Side-chain swaps in a minibinder for a glyoxalase-family protein

The target is a glyoxalase/fosfomycin resistance/dioxygenase domain-containing protein: MFRISAIPFNKLMYLYMGTSNFDTDFHYYKFVLGGKLHWAFDRFGAKVAAFEIGEGPLLLIADHLTPPTCMPIYEVSDLDGKTRELRNRGWKEEKGPIEIPNGPCYIFKDSSGNCFGIFENIRPAVAEESYKDEKNKYRFQD

The starting design is a 63-residue minibinder: MTPEERLEAAIERFRHDEDISGDPGVAQALWAHAQSLPDPEVRERLERAVEEAWEEVQRRRRQ

Folding the sequences together gives this model.
Amino acid sequence: MFRISAIPFNKLMYLYMGTSNFDTDFHYYKFVLGGKLHWAFDRFGAKVAAFEIGEGPLLLIADHLTPPTCMPIYEVSDLDGKTRELRNRGWKEEKGPIEIPNGPCYIFKDSSGNCFGIFENIRPAVAEESYKDEKNKYRFQD
Amino acid sequence: MTPEERLEAAIERFRHDEDISGDPGVAQALWAHAQSLPDPEVRERLERAVEEAWEEVQRRRRQ
Repeated sequence: MFRISAIPFNKLMYLYMGTSNFDTDFHYYKFVLGGKLHWAFDRFGAKVAAFEIGEGPLLLIADHLTPPTCMPIYEVSDLDGKTRELRNRGWKEEKGPIEIPNGPCYIFKDSSGNCFGIFENIRPAVAEESYKDEKNKYRFQD
Repeated sequence: MTPEERLEAAIERFRHDEDISGDPGVAQALWAHAQSLPDPEVRERLERAVEEAWEEVQRRRRQ
């Protein structure tokens, strides 16, 4: 008897959210909620910050995304193999491959229009390490 | 492909692929990738390449 394989993705890594006022929302997540800032950058016309607010994914706020929006981003092993498998099942990517700091990423959309990302983590912790470098001129400091 | 060659190819896609070239998140990711390269001369060269690609894309989009 053939069965559907195990859970398709490894881990929910990020919730990628839009903000209409980055400084206000940065203050809210950092000081009102008391979230732990992992990294924040201000470059290429956009500000993005990543907060740990509990167990689970990091919560990202980005001023280049129109709120309200919240896009889950999942890690997978072997992105090429996973996308090939999913396409055979009827999956269609909306966009990709694109780069996120940790590696290549595909964006897909369900039939209701909700967007999701899947990526391979080939550069773990690269944003965190880049943010710790005090010489990095794109660090957002508030 | 080496990490350097992979990044060079990704920068070229960014310059020319209209689906991604306007995305600040992609540009930030390419720059972070360059920062991870071990050779300082290669890092500086590819960091500049990302910045130049962004500026070129912004000029084209204003037209």

The site on the target spans strands and loops. One stretch presents R43, F44 and A46, another runs from E94 to P101, and H64, R123, V126, S130, N136 and Y138 also take part. The binder meets this surface mainly with its second helix. The structures and binding effects described here all come from computation, and none is an experimental finding. Each round alters the working design, meaning the best variant so far.

In the starting binder, P24 rests against target A46 and H64, H33 hydrogen-bonds to target R123, and E51 touches target F44 and hydrogen-bonds to Y138. Would P24A, H33L and E51R together be likely to compromise the binder's hold? Yes, the predicted hold weakens, and the start remains the working design. No reliable bound arrangement emerges, so the new contacts are unknown, and no single swap can be blamed.

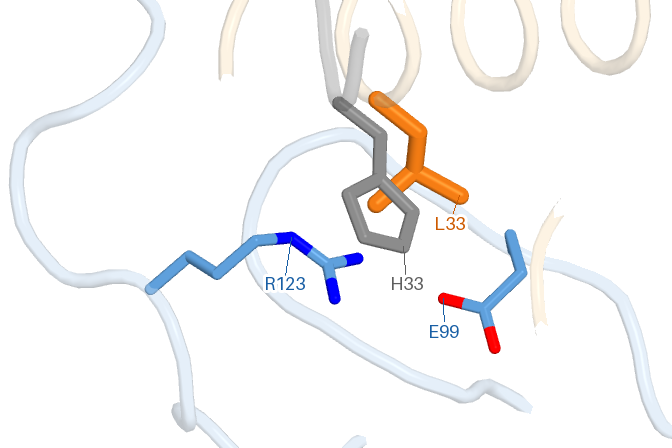
H33L is shown with the old side chain in gray, the new one in orange, and target E99 and R123 in blue. Dashes in these pictures mark polar contacts in a single prediction; only those that persist from model to model count as bonds in the text.

Binder A27, on the second helix, sits against target F44. Does A27Y leave the target more firmly bound in the model? No, about as firmly, and the swap is dropped. Tyrosine still meets F44, and binder F14 gains contact with target E99. The ring appears to be accommodated without adding much.

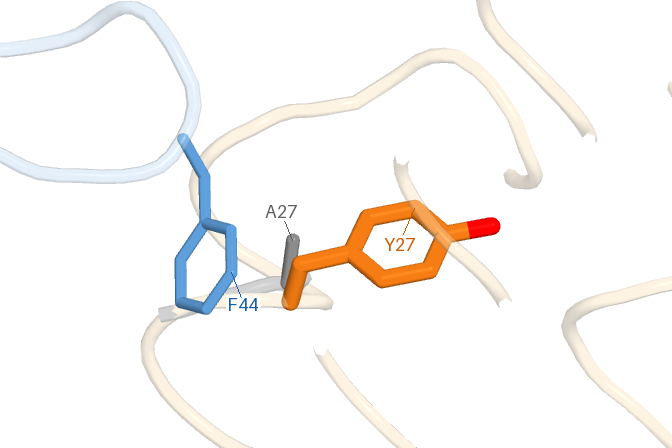
A27Y is shown beside target F44.

On the same helix, binder A29 nestles against target E99, I100 and P101. Is the A29G variant predicted to be a poorer binder than the working design? No, a better one, and it is carried forward. Glycine only grazes those residues and target R123. Losing the methyl group may ease a tight fit, though the contacts alone do not explain the gain.

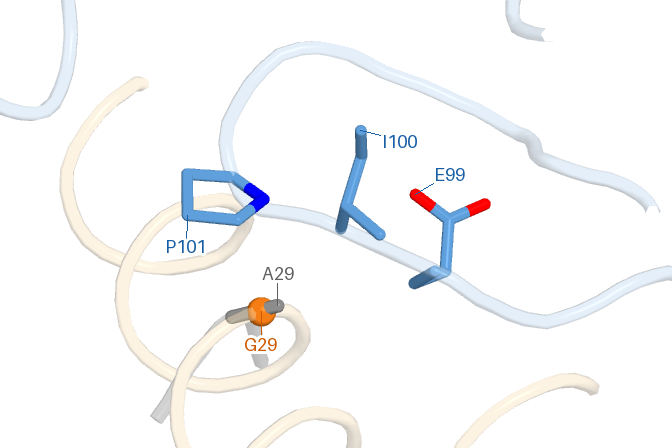
A29G is shown with target E99, I100 and P101.

Farther along that helix, binder S36 touches target R123. Would S36R be likely to loosen the hold? No, the hold probably stays about the same, so serine remains. Arginine touches target R123 and V126, hydrogen-bonds to the backbone of P124 and forms a salt bridge with E129. The cost of immobilizing a long, well-hydrated side chain may cancel these gains.

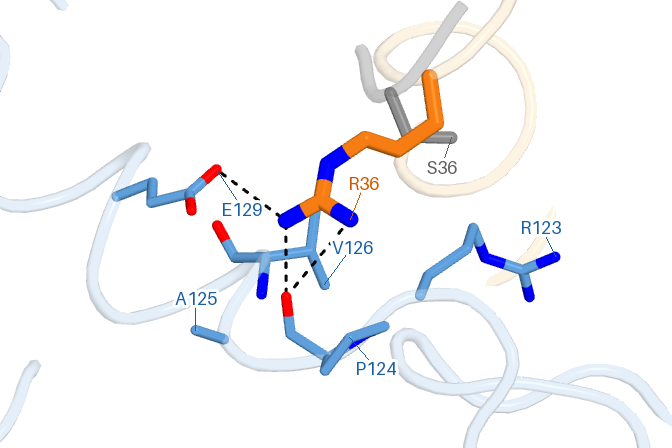
S36R is shown with target R123, P124, V126 and E129.

Binder R6, on the first helix, brushes target E99 and P104. Should we expect a firmer grip from R6A? No, the computed grip is much the same, and the swap is set aside. Alanine makes no lasting contact with the target, which suggests that the arginine's glancing touch contributes little.

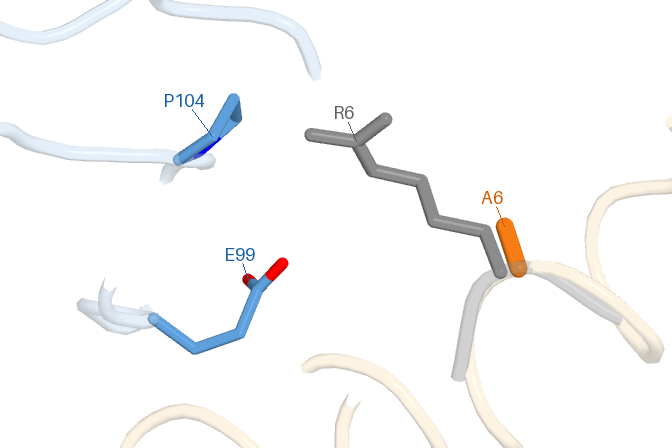
R6A is shown with target E99 and P104.

Binder W31, on the second helix, lies against target R43, F44, N136 and Y138. Does W31E make a poorer binder in the model? No, a better one, which becomes the working design. Glutamate still touches R43 and F44 and adds a salt bridge to R43. Binder P24 gains target F44, while binder Q28 and E51 lose it, and E51 also loses its bond to target Y138. Pairing with the arginine's positive charge probably matters more here than covering a broad surface.

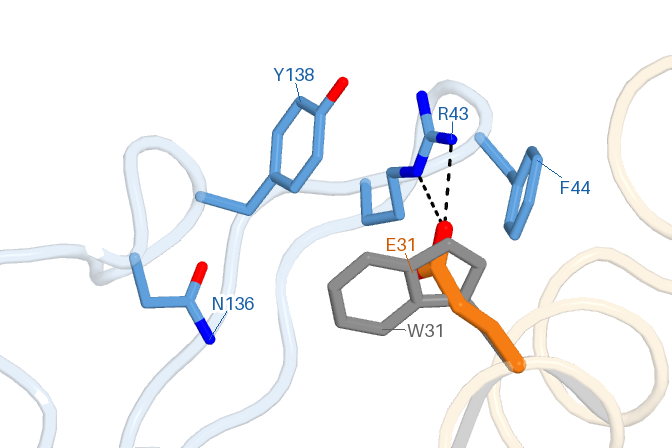
W31E is shown with target R43, F44, N136 and Y138.

Binder A27 still rests against target F44. Would A27V be likely to compromise the hold? Yes, the predicted loss is large, and alanine stays. Valine touches F44, but binder P24 no longer does, and binder E31 and E51 lose their salt bridges to target R43. Since tyrosine is tolerated, size alone is an unlikely cause. Valine branches right beside the backbone, which suits helices poorly and may disturb the neighboring contacts.

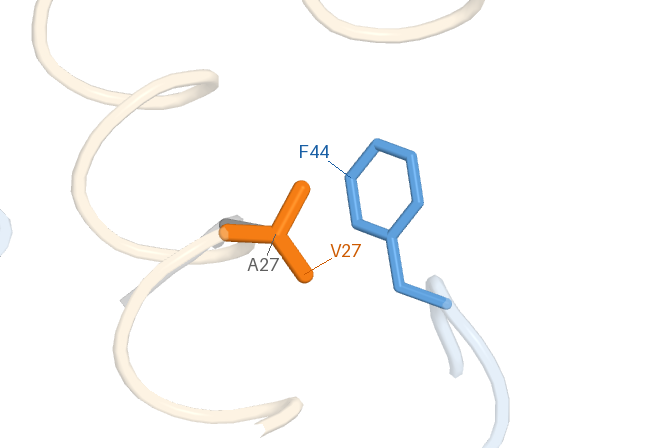
A27V is shown beside target F44.

Binder D19, in the loop before the second helix, lightly touches target K95. Does D19Q leave the target more firmly bound in the model? Yes, more firmly, and the swap is kept. Glutamine only skims target E94 and K95. Removing a negative charge near E94 might help, but such faint contacts offer no clear explanation.

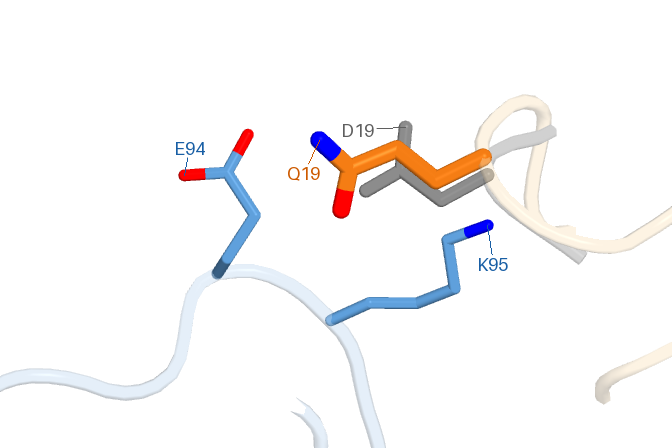
D19Q is shown with target E94 and K95.

In the binder, loop residue S21 has no stable target contact, G29 grazes target E99, I100, P101 and R123, and H33 hydrogen-bonds to target E99 and R123. Is a variant with S21A, G29A and H33W predicted to bind more poorly? No, it is predicted to bind better, and all three swaps are adopted. A21 stays clear of the target, A29 settles back against E99, I100 and P101, and W33 lies against E99 and R123. Binder S36 trades target R123 for V126, while binder I20 and A32 lose target K95 and P101, respectively. Tryptophan's broad face may suit the long side chains beside it, but no swap can be credited separately, and this does not show that alanine beats glycine at position 29.

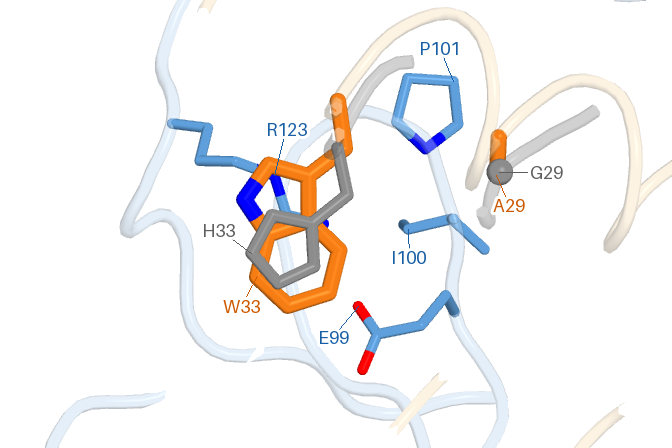
G29A and H33W are shown with target E99, I100, P101 and R123.

Binder W54 reaches target F44 from the third helix. Would W54L be likely to weaken the hold? Yes, the modelled hold is far weaker, so tryptophan stays. Leucine still touches F44, as binder E51 now does, and binder S36 loses target V126. The smaller side chain probably cannot replace a wide aromatic surface against the phenylalanine ring.

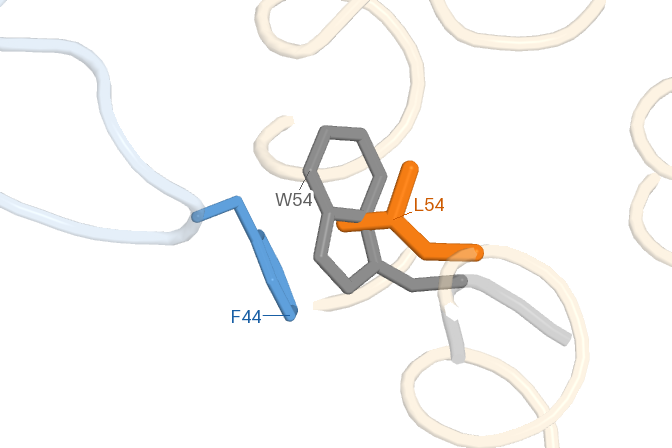
W54L is shown beside target F44.

Binder Q28, on the second helix, leans on target R43 and hydrogen-bonds to the backbone of R43 and A46. Should Q28W leave the target more firmly bound? No, less firmly by prediction, and it is discarded. Tryptophan reaches target W39, F41, F44, P101 and A127. Elsewhere, binder R13 and A32 gain target contacts while L30 and S36 lose theirs. The added surface apparently fails to repay the lost backbone bonds at position 28.

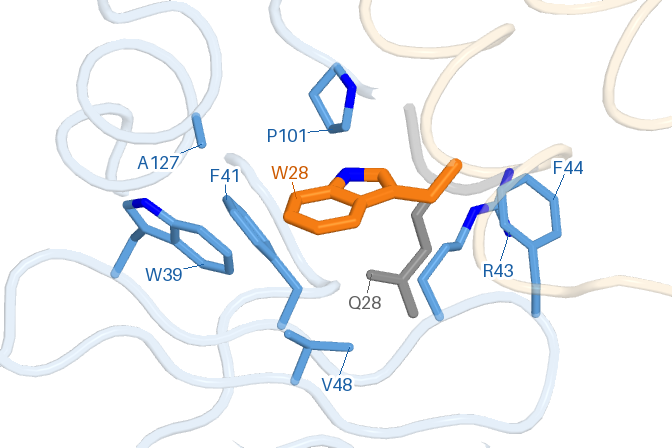
Q28W is shown with target W39, F41, R43, F44, P101 and A127.

Binder E31 touches target F44 and forms a salt bridge with R43. Is E31K computed to be a poorer binder than the working design? Yes, a far poorer one, and glutamate is retained. Lysine touches target F44 and Y138, but the salt bridge is gone, and binder Q28 no longer leans on R43. A positive charge is probably unwelcome beside the arginine, consistent with the result for W31E.

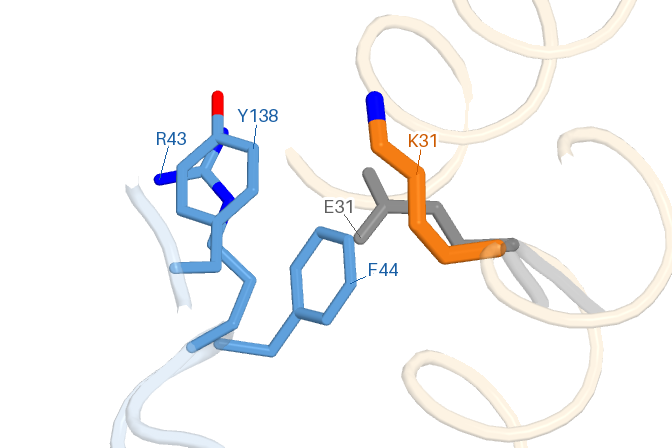
E31K is shown with target R43, F44 and Y138.

Binder I20 rests on target I98 from the loop. Would I20Y be likely to compromise the hold? No, the predicted hold hardly changes, and isoleucine stays. Tyrosine keeps the I98 contact and adds a hydrogen bond to the backbone of target P97. That bond may merely replace one with water.

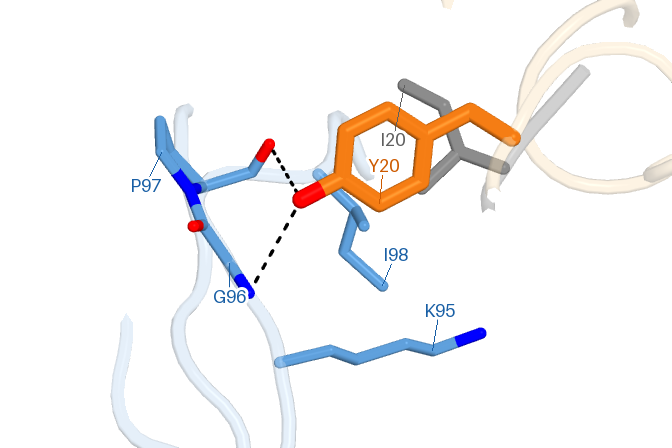
I20Y is shown with target K95, G96, P97 and I98.

Binder A27 offers target F44 just a methyl group. Does A27L give a firmer grip in the model? No, a looser one, so the working design stands. Leucine also touches F44, and the contacts do not explain the loss. Perhaps branched aliphatic side chains fit awkwardly where a flat ring can lie, with leucine costing less than valine because it suits a helix better.

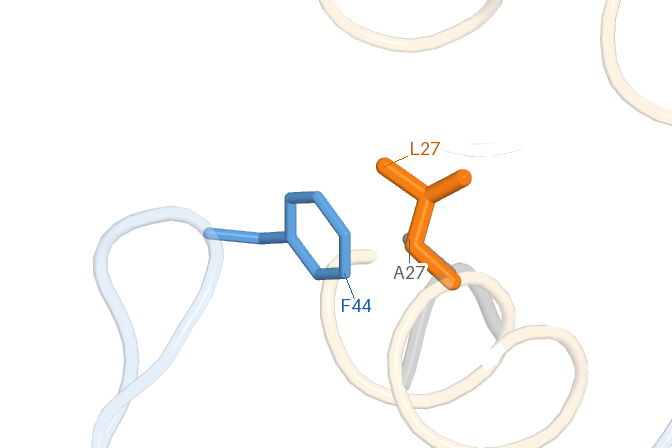
A27L is shown beside target F44.

The amide of binder Q28 bonds to the backbone of target R43 and A46. Is Q28E predicted to make a poorer binder? Yes, much poorer, and it is not kept. The binder shifts position, with glutamate forming a salt bridge to target R43, hydrogen-bonding to N136 and touching F41 and Y138. Charged glutamate cannot donate a hydrogen bond as glutamine does, which probably costs the backbone anchor despite the attractive charge.

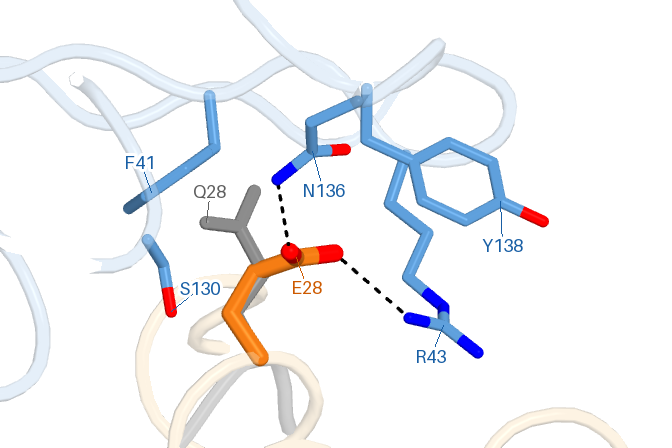
Q28E is shown with target F41, R43, S130, N136 and Y138, with the old binder laid onto the new pose.

With binder Q28 still bonded to that stretch of target backbone, would Q28K be likely to weaken the hold? Yes, the computed hold weakens, and glutamine remains. Lysine touches target R43 and F44 and keeps the backbone bond to A46, but not the one to R43. Binder A32 gains target P101 and V126 as binder S36 loses V126. Lysine can donate hydrogen bonds but cannot accept them, so it likely does only part of glutamine's job.

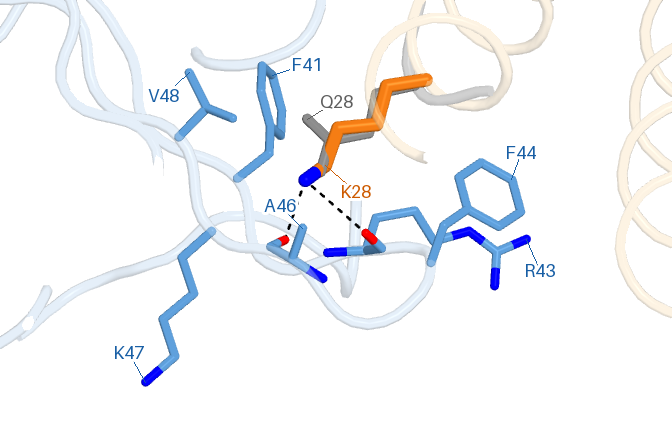
Q28K is shown with target F41, R43, F44 and A46.

Binder V26, early in the second helix, skims target I98 and E99. Is V26N expected to leave the target more firmly bound? No, about as firmly, so valine stays. Asparagine lies against E99 and hydrogen-bonds to its backbone, a gain perhaps offset by asparagine's poor fit in helices and the cost of shedding water.

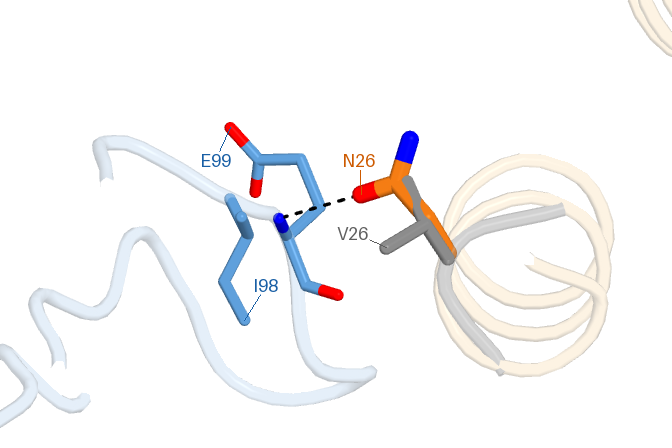
V26N is shown with target I98 and E99.

Binder Q58, on the third helix, makes no persistent contact with the target. Is Q58M a poorer binder in the model? No, a roughly equivalent one, and the swap is left out. Methionine makes no lasting contact either, so the position probably lies outside the interface.

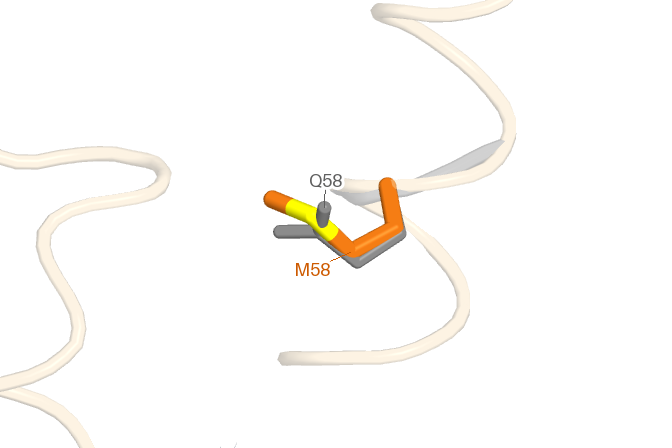
Q58M is shown with no target residue close enough to be drawn.

Binder E51, also on the third helix, forms a salt bridge with target R43. Would E51M be likely to compromise the hold? No, the predicted hold is about the same, and glutamate stays. Methionine gives up the bridge and rests against target F44. The nonpolar contact may compensate, or the bridge may matter little while binder E31 also pairs with R43.

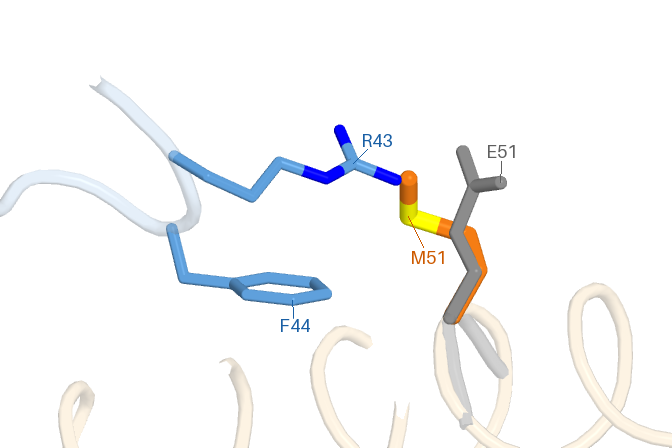
E51M is shown with target R43 and F44.

The best design overall carries D19Q, S21A, W31E and H33W, with position 29 back at alanine. It is predicted to bind far better than the start, and its interface is modelled with confidence. Its sequence is: MTPEERLEAAIERFRHDEQIAGDPGVAQALEAWAQSLPDPEVRERLERAVEEAWEEVQRRRRQ

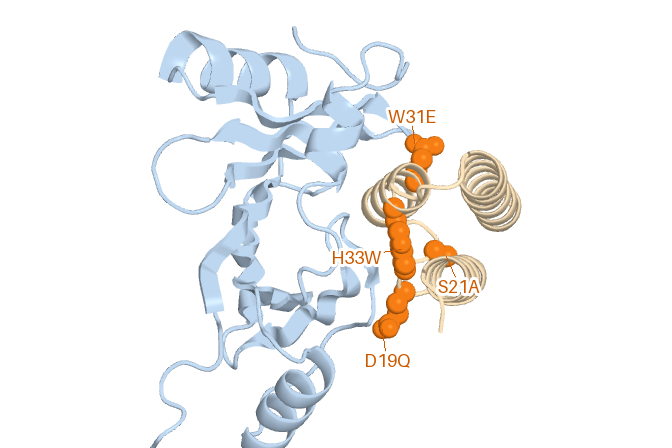
The final complex shows the target in pale blue, the binder in pale orange and the side chains that differ from the start as orange spheres.

The predictions favor a binder built around target R43 and F44. Binder position 28 wants glutamine to bond with the target backbone, and position 31 wants glutamate to pair with R43. Target F44 is best served by tryptophan at binder position 54, alongside P24, V50 and A27, where tyrosine is also tolerated. Across the site, binder I20 covers target I98, binder R13 pairs with target E99, and binder A29, L30 and W33 meet the patch formed by target E99 to P101 and R123. A small residue suits position 29 and glutamine is preferred to aspartate at 19, while W33 and A21 have support only as part of a combined change.

The predictions disfavor valine or leucine at binder position 27, tryptophan, glutamate or lysine at 28, lysine at 31 and leucine at 54. Extra polar contacts from positions 20, 26 and 36 bring no clear computed benefit, so preserving the fit around target R43 and F44 comes first.